Researcher: The target is a DUF1330 domain-containing protein from Alphaproteobacteria, possibly just one domain of it. Its site spans a helix, neighbouring strands and loops, and the binder is a nanobody.

Target sequence: MPAYMVILAEINDPAAFRCYALKAAKLITEFGGEYIVRGIGESECLEGDWPDTTRLVISKWPSMATARAFWHSEAYAEIKKLRQGNATVRVRLIEGIEDL

Starting nanobody: EVQLVESGGGVVQPGGSLRLSCAASGFTLSSYYMYWYRQAAGIERELIATISKSGTIRYVDSVKGRFTISRDNSENTMYLQMNSLRAEDTGLYYCAREVEEEPYKMYWGQGTLVTVSS

Modelled complex:
């Protein structure tokens, strides 16, 4: 069963955030994750209140267990410090369904 | 080709005002988050103001109440009105847009110099 890590981010200073983002992207790939929505490009709020200041990022993982291993790793705990003060994030990990 | 050209910098006395312009070409300015940064000598660039696609504006505390960001979509131009200028506002001012294929990498203009001195 694939897993999806869904991130809602308010990024204060994207230039300052880049150091974290590059290291996080590398580590995600090493743990077997893949970004499928990167929070840039065209988007449209079709209904409800979803401010355009909130960036949506989605990564796909082979399993819930693989995504948890990344999130709780010592390597990620160190990298996560680099975004302190530069962004406000909400992160949810959710199990997907298999395609036929 | 994405290009950003800042203008309107100059020398001004403390308490004075300047209006900076950021002319954009190669993209529609209102389709992207746009940023103003500044850089004093020997210091990293610092974010000072943002405007979102929908026009939501944010300022850092050091410029709140003194600086006003705006845009004119018909001219594809962003502005920074700077009032009550102080010596610590001296620096090179850049507008910026994020690179679409590489998150958090920025297109920068060449910058426009603001000098606040007696």
């Amino acid at each position: 069963m694939p897993a999806y890590m869904v991130i809602l981010a308010e990024i204060n200073d994207p230039a300052a955030f880049r150091c974290y983002a590059l290291k996080a992207a590398k580590l995600i790939t090493e743990f077997g994750g893949e970004y499928i929505v990167r929070g840039i490009g065209e988007s449209e709020c079709l209904e409800g209140d979803w401010p355009d200041t909130t960036r949506l990022v989605i990564s796909k993982w082979p399993s819930m267990a693989t995504a948890r291993a990344f999130w709780h790793s010592e390597a990620y705990a160190e990298i996560k410090k680099l975004r302190q003060g530069n962004a406000t994030v909400r992160v949810r990990l959710i199990e997907g369904i298999e395609d036929l | 080709e994405v290009q950003l050209v800042e203008s309107g910098g100059g020398v001004v006395q403390p308490g004075g005002s300047l209006r900076l312009s950021c002319a954009a070409s190669g993209f529609t300015l209102s389709s992207y988050y746009m940023y103003w940064y500044r850089q004093a000598a020997g210091i990293e660039r610092e974010l000072i103001a943002t405007i979102s696609k929908s026009g939501t504006i944010r300022y850092v505390d050091s410029v709140k109440g003194r600086f006003t960001i705006s845009r004119d979509n018909s001219e594809n131009t962003m502005y920074l009105q700077m009032n009550s200028l102080r010596a610590e506002d001296t620096g090179l001012y850049y507008c910026a847009r994020e690179v679409e294929e590489e998150p958090y990498k920025m297109y920068w203009g060449q910058g426009t110099l603001v000098t606040v001195s007696s």

Modeller: The structures and binding effects discussed here are all predictions, not measurements. Numbering runs sequentially along each chain, without an antibody scheme.

Researcher: Binder T56 rests against target T53, while binder E100 grazes target I40 and binder E101 has no steady partner. What does T56V+E100G+E101D do to binding?

Modeller: It leaves predicted binding about unchanged, so the starting design remains the running best. Valine, similar to threonine in shape, keeps the packing against target T53.

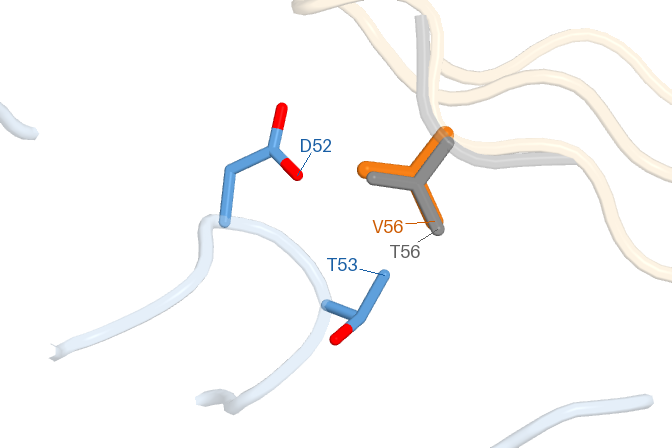
T56V beside target D52 and T53, with the old side chain gray, the new one orange and target residues blue. In every panel, a dashed line is a polar contact in that particular model; the text counts only contacts that most of the models share.

Researcher: Binder E98 forms a salt bridge with target R55, and binder M106 contacts target P14 and A15. If the running best acquires E98W+M106I, which way does binding move?

Modeller: Downward, in the prediction, and no reliable pose emerges. Losing the charge pair is a plausible cause, though M106I may contribute.

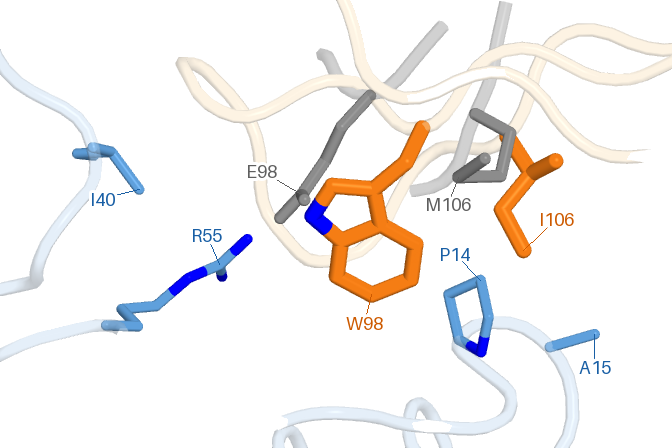
E98W+M106I near target P14, A15, I40 and R55.

Researcher: Binder S54 hydrogen-bonds to target D52, while binder E98, P103 and K105 meet target R55, R38, I40 and R18. True or false: S54E+E98F+P103E+K105E binds about as well as the running best?

Modeller: False; it is predicted to bind worse. Binder E105 pairs with target R18, but binder positions 98 and 102 lose their salt bridges. Binder E54 also approaches target D52, where like charges probably repel.

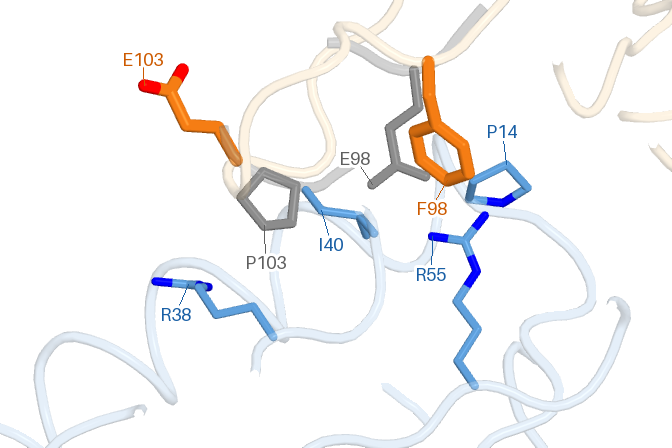
E98F+P103E near target P14, R38, I40 and R55.

Researcher: Binder Y104 nestles among target I11, P14, F17, R18, A21 and R55. Binder S54 and T56 meet target D52 and T53, and binder P103 meets target R18, R38 and I40. Gain, loss or no change from S54Y+T56D+P103S+Y104R?

Modeller: A large predicted loss, without a dependable pose. Arginine probably suits the tyrosine's partly hydrophobic, positively charged surroundings poorly, but its effect is not isolated.

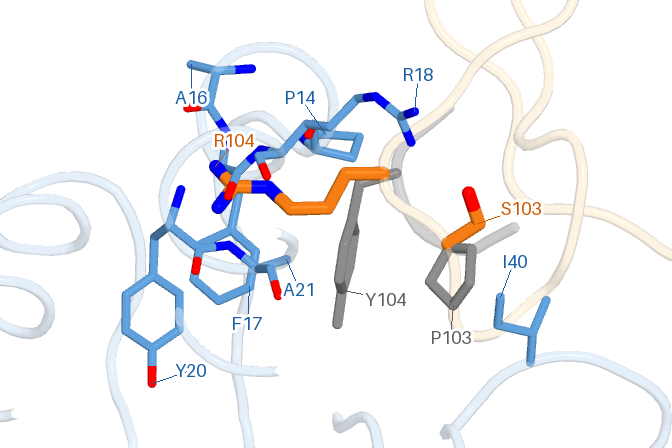
P103S+Y104R overlaid on the earlier pose, near target P14, F17, R18 and I40.

Researcher: Binder Y35 lies against target P14, and binder E102 pairs with target R18. How does Y35I+E102Y affect binding?

Modeller: It greatly impairs predicted binding and leaves the placement uncertain. Removing ring packing and a salt bridge together may be too costly.

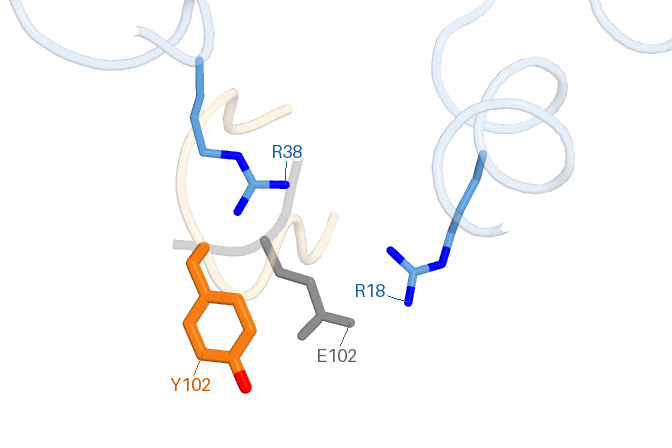
E102Y overlaid on the earlier pose, near target R18 and R38.

Researcher: Binder R58 pairs with target E10 and touches target T53. Suppose it changes along with that same tyrosine, as Y35P+R58N. Where does binding go?

Modeller: Probably nowhere; the prediction stays flat. Neither new residue holds a steady contact, but binder Y33 shifts toward target N12 and P14, perhaps compensating.

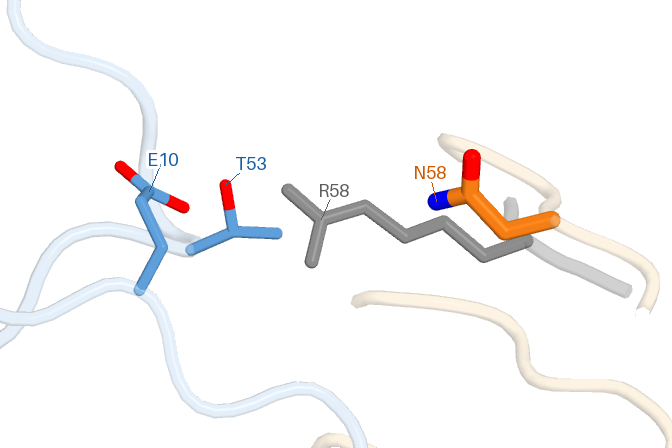
R58N near target E10 and T53.

Researcher: Binder Y35, K53, T56 and E100 meet target P14, D52, T53 and, faintly, I40, respectively. True or false: Y35D+K53Q+T56Y+E100M and the running best bind about equally?

Modeller: False; modelled binding is far worse, with no trustworthy pose. Burying aspartate beside the nonpolar target P14 could be unfavorable, though any of the four may contribute.

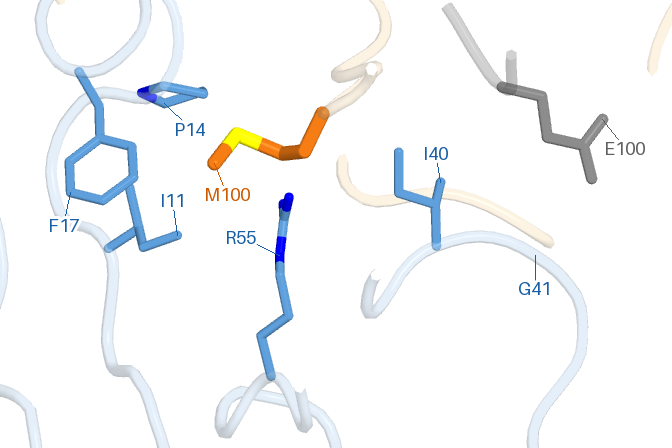
E100M overlaid on the earlier pose, near target P14, I40, G41 and R55.

Researcher: Binder E102, Y104 and K105 all touch target R18, and binder T56 touches target T53. Gain, loss or no change from T56N+E102Y+Y104Q+K105W?

Modeller: A large computed loss, and the complex is poorly defined. A likely reason is that the target helix loses both an aromatic partner and an acidic one.

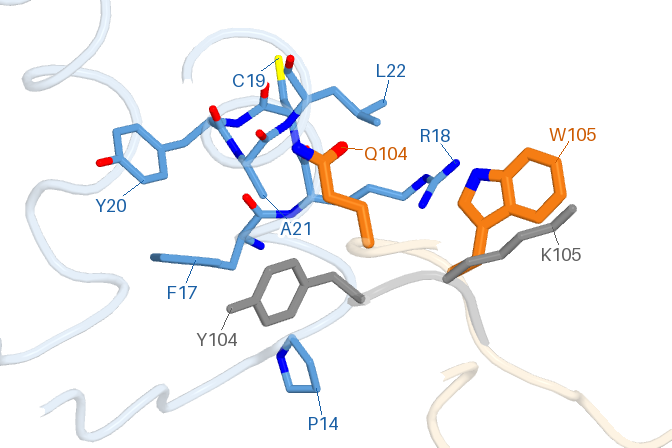
Y104Q+K105W overlaid on the earlier pose, near target P14, F17, R18 and A21.

Researcher: Binder S54 hydrogen-bonds to target D52, and binder R58 pairs with target E10. Explain what S54R+R58K does to binding.

Modeller: It leaves expected binding about the same, so the starting design still stands. Lysine preserves the salt bridge, and arginine lies against target D52, keeping the backbone hydrogen bond. Nearby gains and losses may cancel.

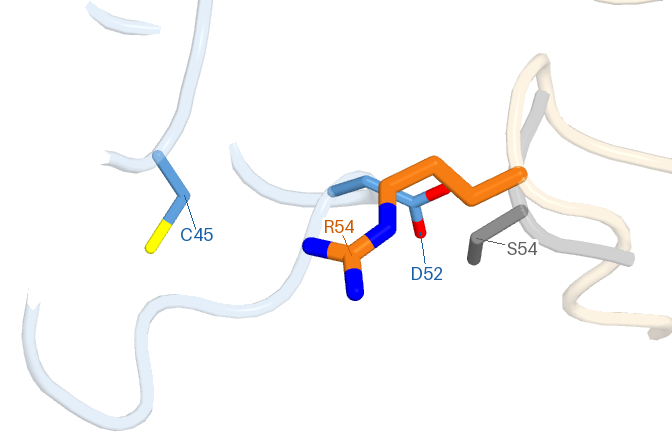
S54R near target C45 and D52.

Researcher: The backbones of binder K53 and P103 bond to target D52 and R18, and the proline also touches target R38 and I40. With K53R+P103M, which way would binding move?

Modeller: Upward, by prediction, making this the running best. Both backbone bonds persist, arginine adds a hydrogen bond to target S43, and methionine lies against target Y35 and R38. The longer reach of either side chain may help.

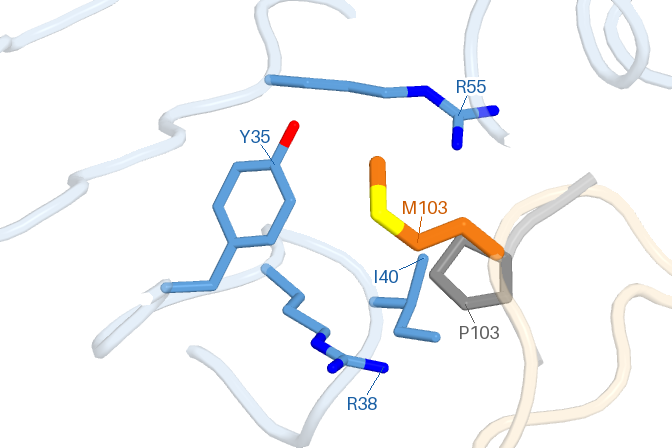
P103M near target Y35, R38, I40 and R55.

Researcher: Y33I+R53K+M103P undoes both replacements and changes binder Y33, which now rests on target T53. True or false: it binds about as well as the running best?

Modeller: True, as predicted, so the running best keeps R53 and M103. Isoleucine only brushes target D52, lysine packs against it, and binder M106 regains target P14. These contacts do not clearly explain why the reversal costs so little.

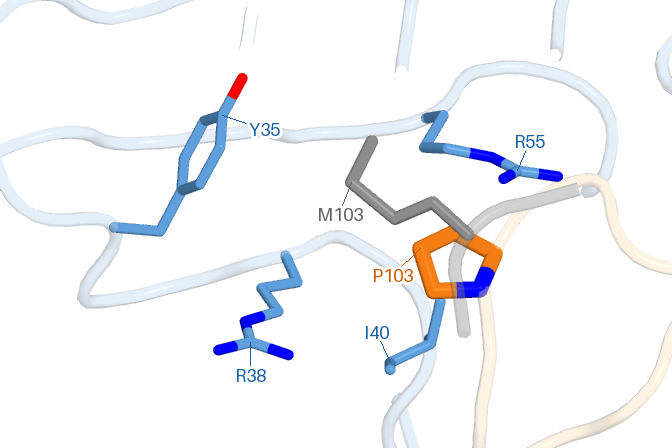
M103P near target Y35, R38, I40 and R55.

Researcher: Binder S52 and S54 hydrogen-bond to target D52, and binder K105 leans on target R18. Gain, loss or no change from S52F+S54R+K105T?

Modeller: A predicted gain, and all three carry forward. Phenylalanine covers target D52 and T53, arginine bonds to the backbone of target W50, and threonine has no steady partner. Binder R53 also reaches the backbone of target G39. A closer fit to these loops may explain it, although S54R brings no gain in its earlier combination.

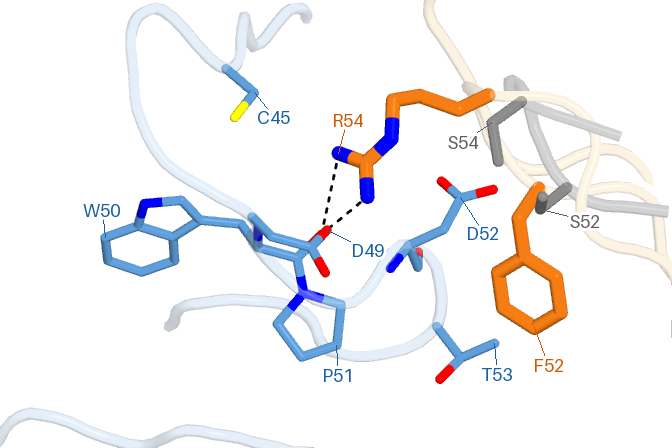
S52F+S54R near target W50, P51, D52 and T53.

Researcher: Binder S31 touches target E42, and binder F52 covers target D52 and T53. Binder R53 bonds to target S43, D52 and the backbone of G39, I40 and G41. What does S31T+F52S+R53K do?

Modeller: It sharply impairs computed binding. Serine recovers its hydrogen bond to target D52, but threonine loses steady contact and lysine only skims target G41 and D52. Arginine's branched tip can serve several backbone carbonyls at once, so losing it, the ring packing or both probably matters.

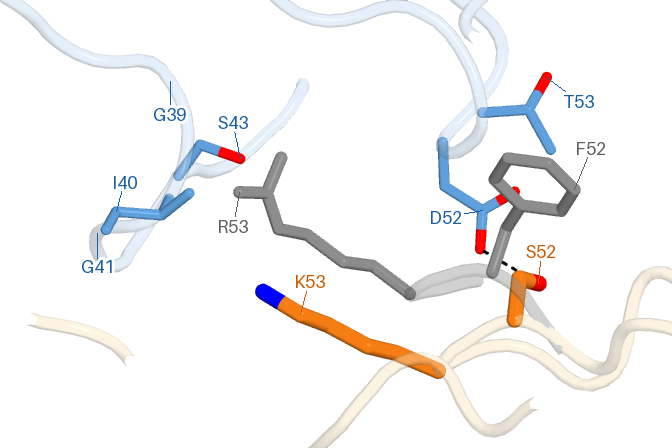
F52S+R53K near target G39, I40, G41, S43, D52 and T53.

Researcher: Binder Y33 and E98 engage target R55, binder R54 holds target W50 and D52, and binder M103 meets target Y35, R38 and I40. If the running best takes Y33G+R54K+E98H+M103I, where does binding move?

Modeller: Far downward, in the prediction, with no settled pose. Stripping target R55 of a neighbouring ring and its countercharge is one possible explanation.

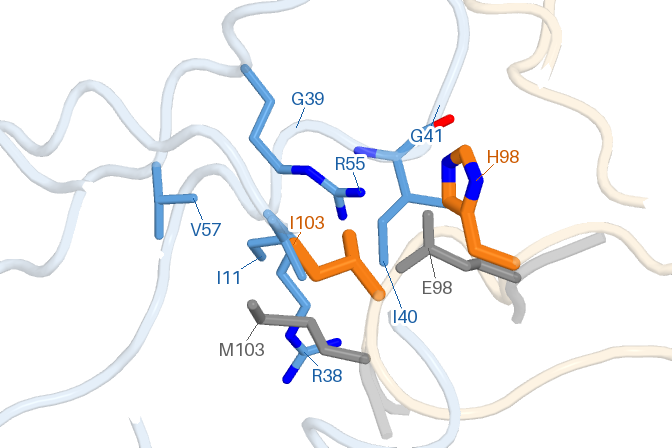
E98H+M103I overlaid on the earlier pose, near target R38, I40 and R55.

Researcher: Binder Y104 now contacts target R18 and A21, while binder F52 and R54 hold the loop around target D52. True or false: F52S+R54K+Y104W binds about as well as the running best?

Modeller: False; it is expected to bind far worse. Tryptophan touches more of the target, adding I11, F17 and R55, yet binder R53, G55 and T56 lose their backbone bonds to target D52. Serine and lysine still contact that aspartate but may support the binder loop less well. The larger ring could also contribute.

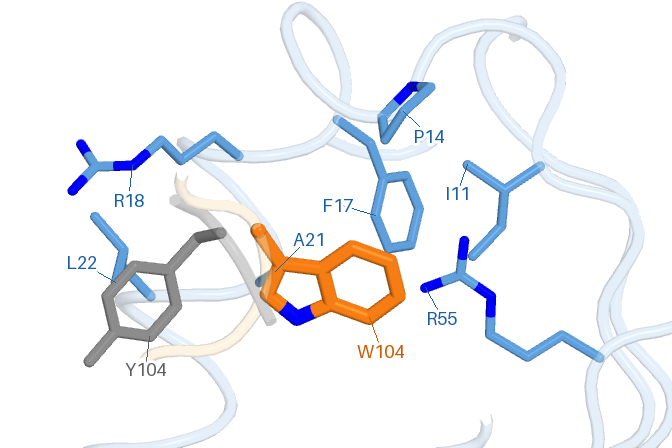
Y104W near target I11, F17, R18, A21 and R55.

Researcher: Binder S31 and E100 touch target E42 and G41, the backbone of binder E101 bonds to target R38, and binder I57 has no steady contact. Gain, loss or no change from S31V+I57T+E100V+E101S?

Modeller: A predicted gain, giving a new running best. Binder V31 keeps target E42, and binder V100 lies against target I40 and G41. Serine only grazes target R38, and threonine remains unengaged. Added nonpolar packing and less negative charge near an acidic loop may help, but no replacement is isolated.

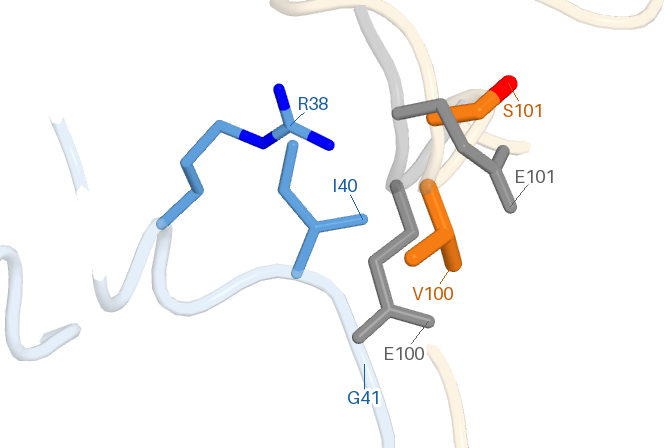
E100V+E101S near target R38, I40 and G41.

Researcher: Which design is best overall?

Modeller: That variant, which carries S31V+S52F+K53R+S54R+I57T+E100V+E101S+P103M+K105T. Its predicted binding is far better than the starting design's, and its interface is modelled with confidence.

Final nanobody: EVQLVESGGGVVQPGGSLRLSCAASGFTLSVYYMYWYRQAAGIERELIATIFRRGTTRYVDSVKGRFTISRDNSENTMYLQMNSLRAEDTGLYYCAREVVSEMYTMYWGQGTLVTVSS

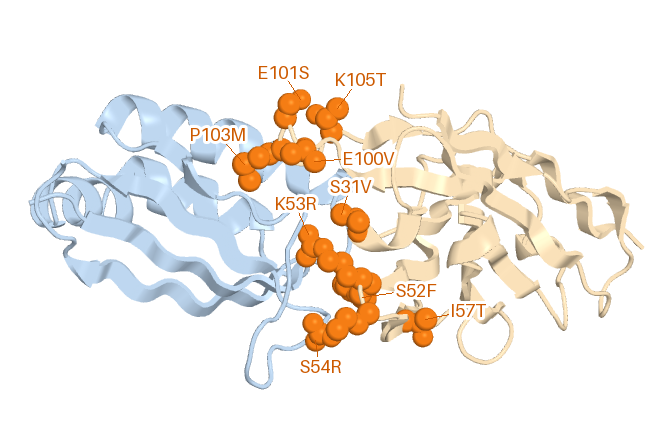
The final complex, with the target pale blue, the binder pale orange and side chains that differ from the start as orange spheres.

Researcher: What does this target want from a binder?

Modeller: The predictions favor a CDR2 loop that surrounds target D52 with backbone hydrogen bonds, with phenylalanine at binder position 52 and arginines at 53 and 54 reaching the target's backbone. In CDR3 they favor glutamate at 98 opposite target R55, tyrosine at 104 against the helix, and nonpolar side chains at 100 and 103 near target I40 and Y35, though proline at 103 can also serve. Binder Y37, L47, M106 and W108 cover target D13 to A15, but their individual importance is untested.

Combinations that remove binder E98 or Y104, shrink binder F52, or put an acid beside target D52 all fare worse in the predictions, whereas the salt bridge to target E10 appears dispensable. Because the replacements come in groups, each preference remains an inference.